Student: The target is a DUF493 domain-containing protein from Desulfovibrionaceae: MNDCYEKLQQTLEQCESWPCDYCFKFIVPTPHLPVLLELFQGFEVSTRESANGRYTSITANASMEEATAVVAVYRQAATIPGVISL

The starting nanobody, numbered sequentially along its chain, is: DVQLVESGGGSVQAGGSLRLSCAASGRISSIALMAWFRQAPGKEREFVVAISRYHGIASYADSVKGRFTISVDNAKDTVYLQMNSLKPEDTAVYYCAALDIDNEDLDDFDYWGLGTQVTVSS

In silico complex, binder last:
Amino acid sequence: MNDCYEKLQQTLEQCESWPCDYCFKFIVPTPHLPVLLELFQGFEVSTRESANGRYTSITANASMEEATAVVAVYRQAATIPGVISL
Amino acid sequence: DVQLVESGGGSVQAGGSLRLSCAASGRISSIALMAWFRQAPGKEREFVVAISRYHGIASYADSVKGRFTISVDNAKDTVYLQMNSLKPEDTAVYYCAALDIDNEDLDDFDYWGLGTQVTVSS
């Protein structure tokens, strides 16, 4: 997956001042929410269940020190079954 | 509103390849995800892949990882699904779908195409 993550890292390095506040959004099957939440210890997190409760959306905000830290969150989230990065 | 038009379906032997296209038009600026779903006869519709329009990260179902690749042509507002190493189990109607930025319910994507048939013979 290095092509899309490397492109994102380069874009962030060119377009942002660091450190910066970054907003992450994910959607995950609700049974896997606890695993995803472990990635966001120390973040300001809010969640909202879908109407049927099958999925939960996560919004997580943090001050990020550099582009590689942002990319690392996306890489780690991608290991969780059924997670979709918005 | 948003219109989605799929093309590129057809019949192919197992091990073969096909490329699907989904052309989007209308009010596409609010679309957060573009996705492909598929439905085989007698089965529930299942998720195949989605790609974020904001950062370009794609999320694949396990059953297609390594064989399918999604890509985007922003100049044409079109997403593509390259399907390689096709198996008879991939036989289905493939639907393009789009999720609005304000909709967080994956059970009910906002916009759907009419679908394109993919048939894989053993």

All structures and effects on binding here are computed, with nothing measured at the bench.

Would I57W likely compromise the nanobody's hold on the target?

Tutor: Yes, it likely would. The binder's I57, in CDR2, rests against the target's helix residues Y5 and Y74. With tryptophan, no reliable bound arrangement emerges, perhaps because the double ring is too bulky there.

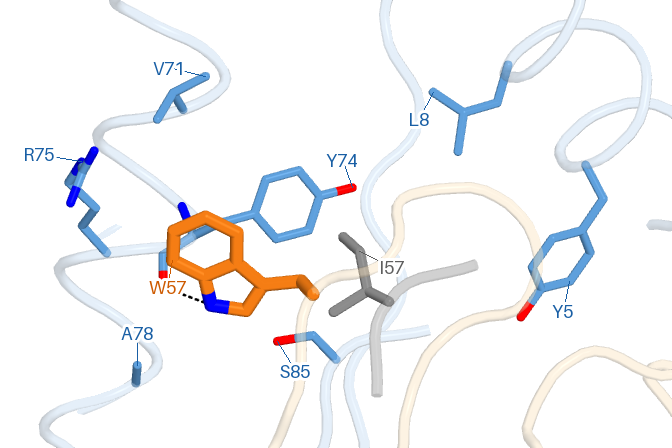
I57W near target Y5, L8 and Y74, with the old side chain gray, the new one orange and target residues blue. Only one of the repeated predictions is pictured each time, with dashes for its possible hydrogen bonds; some don't hold up in repeat predictions, and the text doesn't count them.

Student: Would I57T strengthen the grip?

Tutor: No, it is predicted to weaken it, and the binder's placement is again uncertain. Threonine is branched like isoleucine but smaller and polar. Taken with tryptophan, this suggests that the target's tyrosines prefer a medium-sized hydrophobic partner.

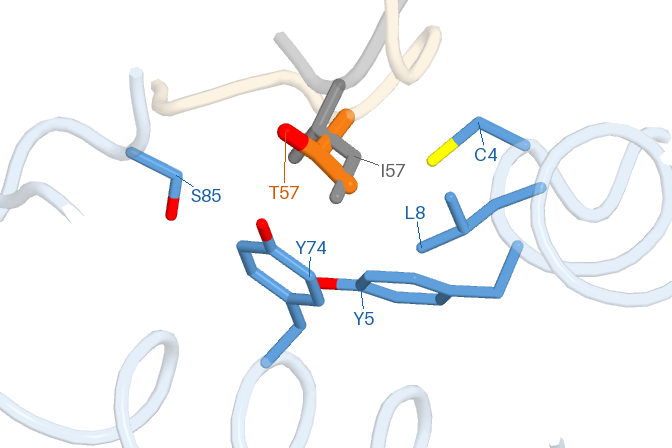
I57T beside target Y5, L8 and Y74.

Student: What does A32V/D107I do to complex formation?

Tutor: It is predicted to leave it about the same, so neither change is kept. Binder residue 32, in CDR1, only grazes target L86 either way. In CDR3, isoleucine gives up D107's hydrogen bond to target N52 and salt bridge to R54, but still lies against Y55. Those polar links seem dispensable here, though a new contact between binder L106 and target S57 may compensate.

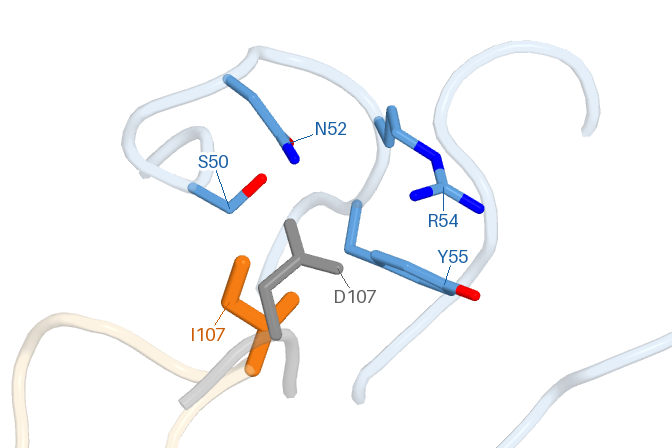
D107I with target N52, R54 and Y55.

Student: Is the A58P variant a poorer binder than the current lead?

Tutor: No, it is predicted to be equivalent, and the lead stands. Proline gives this CDR2 position a contact with target C4 that alanine lacks, with no evident benefit.

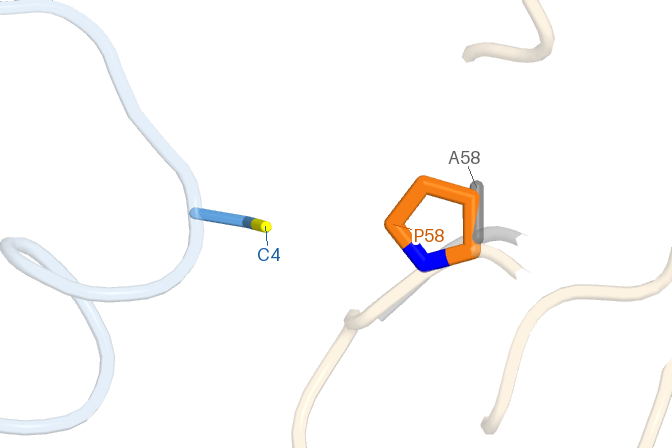
A58P next to target C4.

Student: What is the expected outcome of S52L/D105Y?

Tutor: Probably greatly diminished binding. Binder S52 skims target S85 and L86, while D105 sits against target S50. With both enlarged, the complex cannot be modelled with confidence. Crowding is plausible, but either change could be responsible.

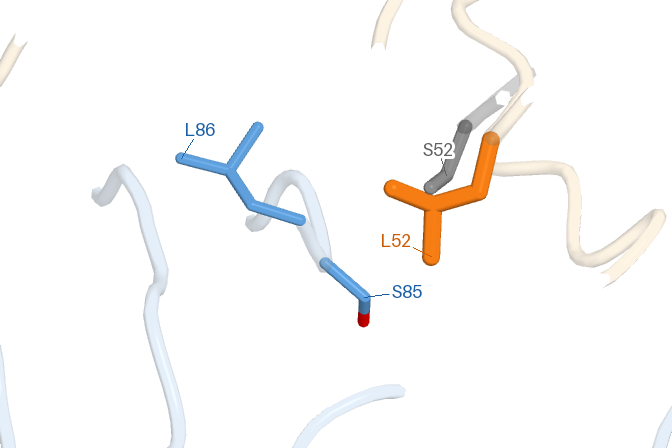
S52L near target S85 and L86.

Student: Would H55L/I101R compromise the hold?

Tutor: Unlikely; the hold would probably tighten, and this variant becomes the current lead. In CDR2, leucine keeps histidine's contacts with target L8, Y74, S85 and L86, while losing its hydrogen bond to the L86 backbone. That largely hydrophobic patch may suit leucine better. In CDR3, R101 just reaches target K25, where isoleucine had no lasting contact. The credit cannot be divided between them.

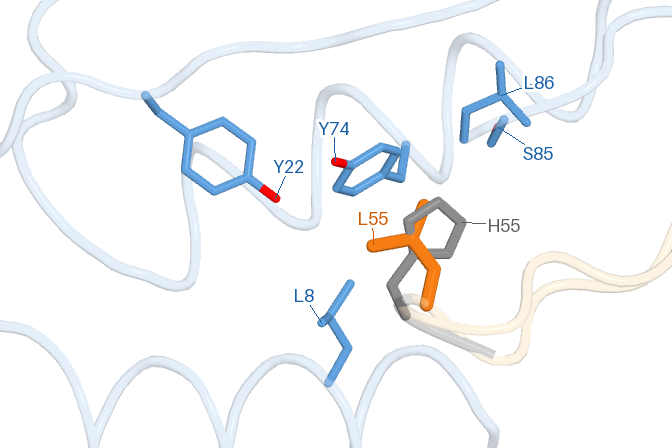
H55L among target L8, Y74, S85 and L86.

Student: Would L33E strengthen the grip?

Tutor: No, the predicted grip is far weaker. The binder's L33, in CDR1, nestles against target I84 and L86, and with glutamate no dependable docking appears. Burying a charge against those hydrophobic side chains is probably costly.

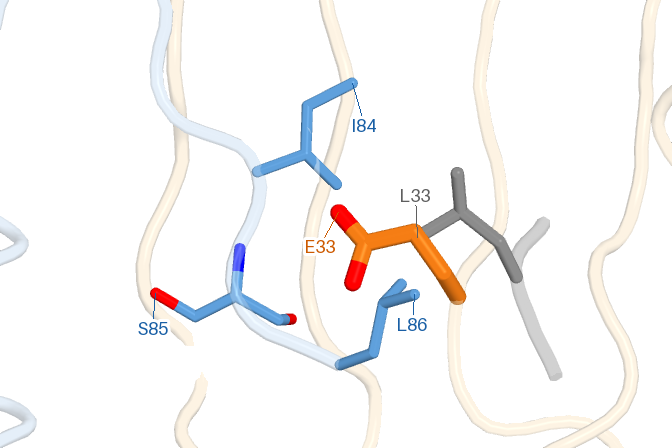
L33E facing target I84, S85 and L86.

Student: How does G56P/E104V affect complex formation?

Tutor: It is predicted to be roughly unaffected, so the lead stays. In CDR2, glycine's faint contact with target C4 gives way to proline leaning on L8. In CDR3, valine loses E104's salt bridge to target K25 and hydrogen bond to S57, but lies against S50 and S57. Hydrogen bonds also shift elsewhere in that loop, so gains and losses may cancel.

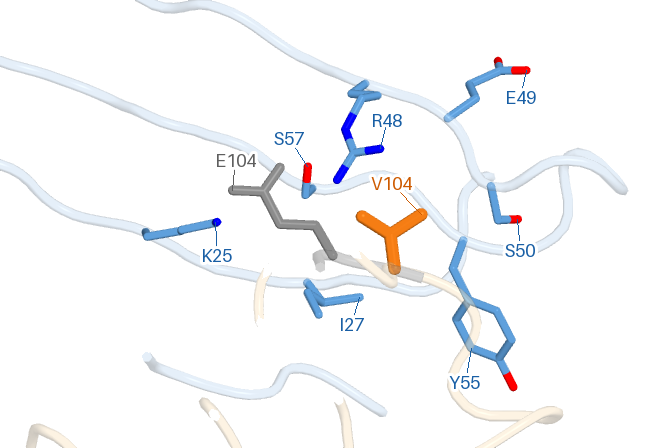
E104V with target K25, S50 and S57.

Student: Is the D107E variant a poorer binder than the current lead?

Tutor: No, it is modelled as equivalent and is not kept. Glutamate preserves aspartate's links to target N52, R54 and Y55 and adds a hydrogen bond to S50. This polar loop seems to accept either length of acid.

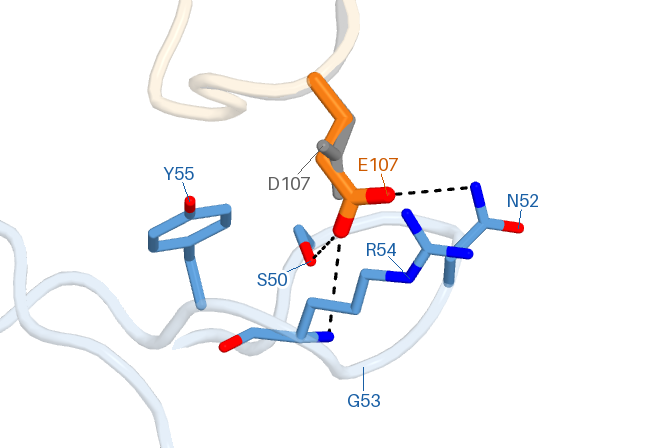
D107E alongside target S50, N52, R54 and Y55.

Student: What should we expect from S59F?

Tutor: Probably improved binding, making this the current lead. Serine, in CDR2, hydrogen-bonds to the backbone of target V83. Phenylalanine instead lays its ring against I84 and S85, and covering the hydrophobic I84 plausibly explains the gain. CDR3 adjusts too: binder R101 and D102 gain backbone hydrogen bonds with target K25 and R48, while E104 loses its bonds to K25 and S57 and settles against R48.

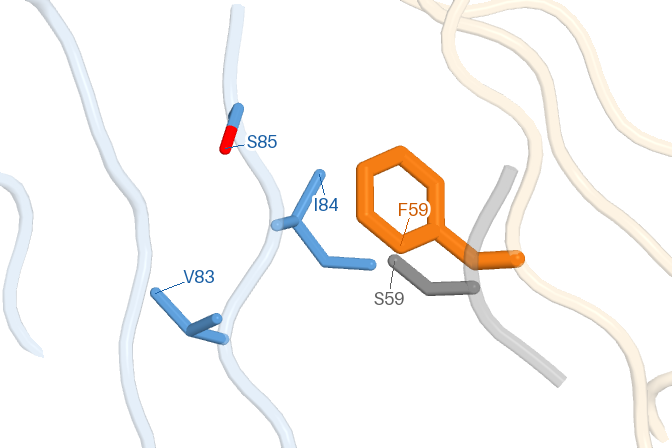
S59F beside target V83, I84 and S85.

Student: Would E104M compromise the hold?

Tutor: Yes, it likely would. In the current lead, E104 forms a salt bridge with target R48 and lies along E49, S50 and S57. Methionine turns toward target K25, I27 and L86, keeping S57, and binder R101 loses its backbone bond to K25. Valine was tolerated earlier, alongside G56P, so charge alone may not explain this; the longer hydrophobic chain may unsettle the loop.

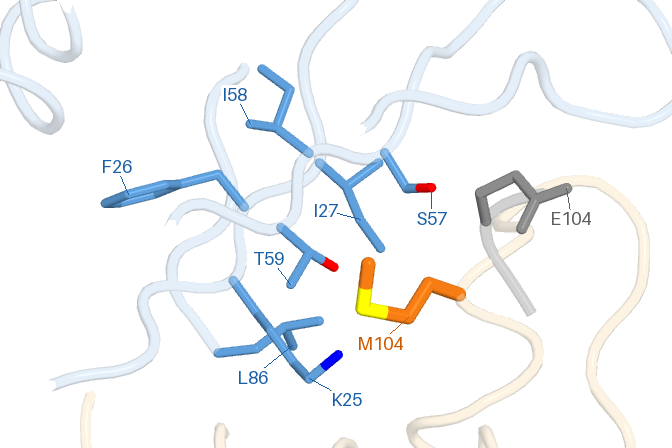
E104M near target K25, I27, S57 and L86.

Student: Would L33K strengthen the grip?

Tutor: No, it is predicted to weaken it sharply, leaving no trustworthy placement. Both charges have now fared badly in place of leucine, which suggests that target I84 and L86 need a nonpolar neighbour.

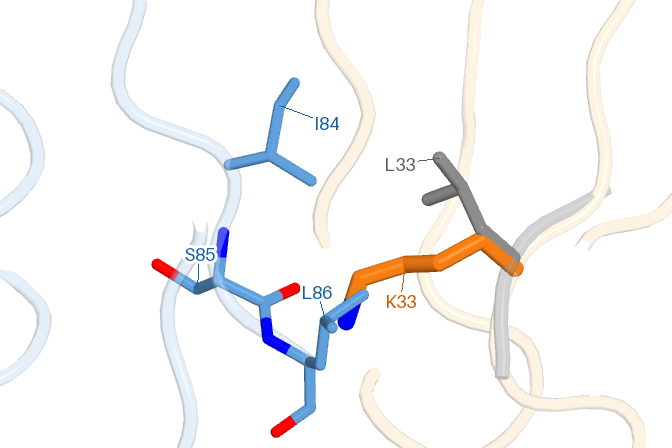
L33K laid onto the earlier design's pose, by target I84, S85 and L86.

Student: What is the prediction for Y54K/A58P?

Tutor: Complex formation is predicted to be favoured, and both CDR2 changes enter the current lead. Neither original residue has a persistent contact. Lysine now brushes target Y22, C23 and L86, and proline brushes C4, but such light touches hardly explain the gain. A58P alone was neutral in an earlier design, which hints at lysine or the combination.

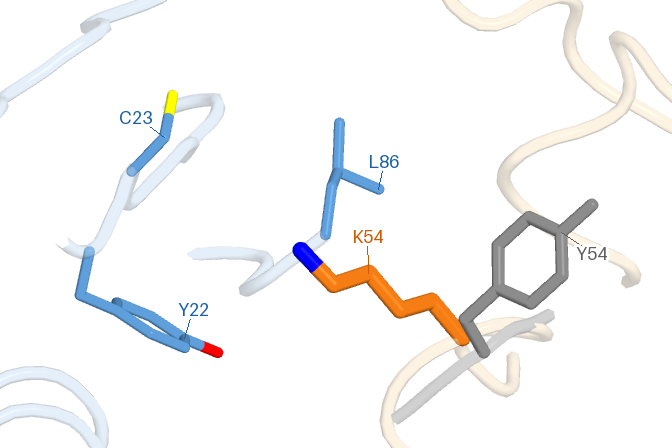
Y54K near target Y22, C23 and L86.

Student: Is the L106I variant a poorer binder than the current lead?

Tutor: Yes, a much poorer one in the prediction. Both side chains sit against target I27 and Y55, so those contacts do not explain the drop. Binder R101 loses its backbone bond to target K25, and isoleucine's branching near the backbone may disturb CDR3.

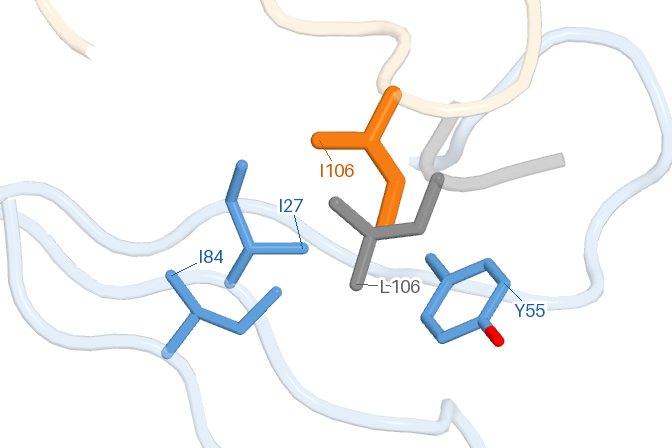
L106I against target I27, Y55 and I84.

Student: What is the expected outcome of L99M/D107E?

Tutor: Probably much diminished binding. Binder residue 99, in CDR3, hardly meets target I27 in either form. E107 keeps the salt bridge to target R54 but trades a hydrogen bond with Y55 for one with N52, and the backbone bonds to target K25 and R48 disappear. D107E alone was neutral in an earlier lead, so suspicion falls on L99M or the pairing, without settling it.

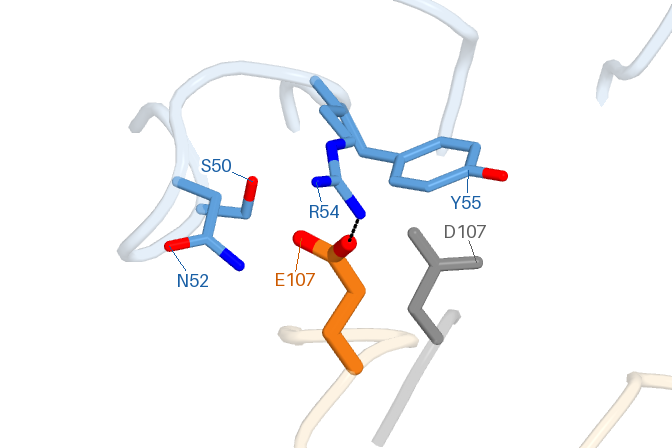
D107E with target N52, R54 and Y55.

Student: Would D107E/D110S compromise the hold?

Tutor: Yes, it likely would. E107 still pairs with target R54, but hydrogen-bonds to S50 instead of Y55. Binder residue 110, in CDR3, has no stable contact before or after, so any effect there is presumably indirect. Despite new contacts elsewhere, the backbone bonds to K25 and R48 are lost again, as is binder I57's contact with target Y74. Neither change can be singled out.

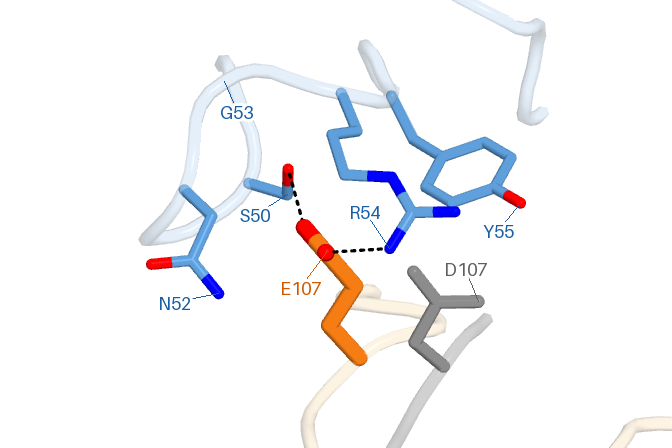
D107E among target S50, N52, R54 and Y55.

Student: Would L106G strengthen the grip?

Tutor: No, the predicted grip weakens, though less than with isoleucine. Without a side chain, the position only grazes target I27, S50 and Y55, and the backbone bonds to K25 and R48 go too. Both replacements suggest that leucine's particular shape helps seat CDR3.

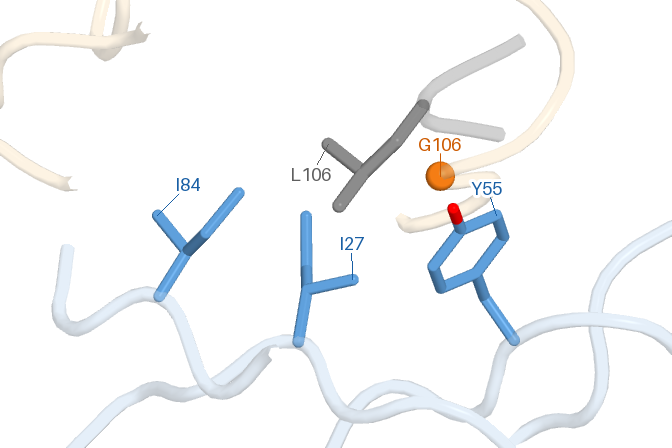
L106G near target I27, Y55 and I84.

Student: Which design comes out best overall?

Tutor: The one carrying Y54K/H55L/A58P/S59F/I101R. It is predicted to bind far better than the start, with moderate confidence in the modelled interface.

Its sequence is: DVQLVESGGGSVQAGGSLRLSCAASGRISSIALMAWFRQAPGKEREFVVAISRKLGIPFYADSVKGRFTISVDNAKDTVYLQMNSLKPEDTAVYYCAALDRDNEDLDDFDYWGLGTQVTVSS

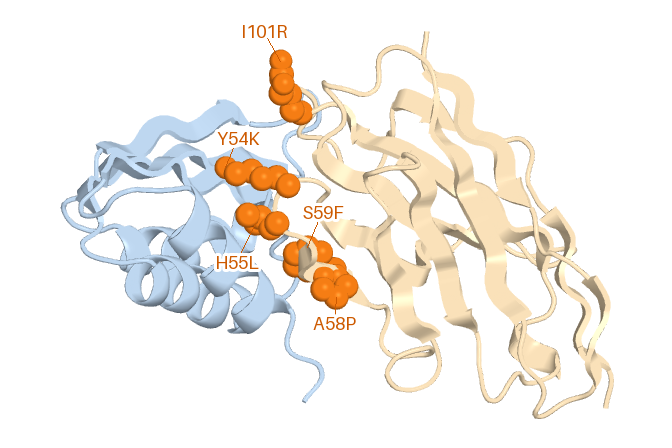
The final complex, with the target pale blue, the binder pale orange and side chains that differ from the start as orange spheres.

Student: So what does this target want from a binder?

Tutor: The predictions favour hydrophobic side chains of well-matched size over the target's C-terminal tail and neighbouring helices. That means binder L33 on target I84 and L86, F59 on I84 and S85, I57 on Y5 and Y74, and L55 among L8, Y74, S85 and L86, although L55 only arrived together with R101.

In CDR3, they favour leucine at 106, against target I27 and Y55, and a loop that keeps the backbone hydrogen bonds from binder R101 and D102 to target K25 and R48. Binder E104 and D107 supply acids for target R48 and R54, but look more negotiable, since earlier variants lacking either acid held level.

They disfavour charge at binder position 33, a bulky ring or small polar residue at 57, methionine at 104, and isoleucine or glycine at 106. The pairs S52L/D105Y, L99M/D107E and D107E/D110S are also best avoided. Even a swap as modest as leucine to isoleucine can cost a great deal of predicted binding.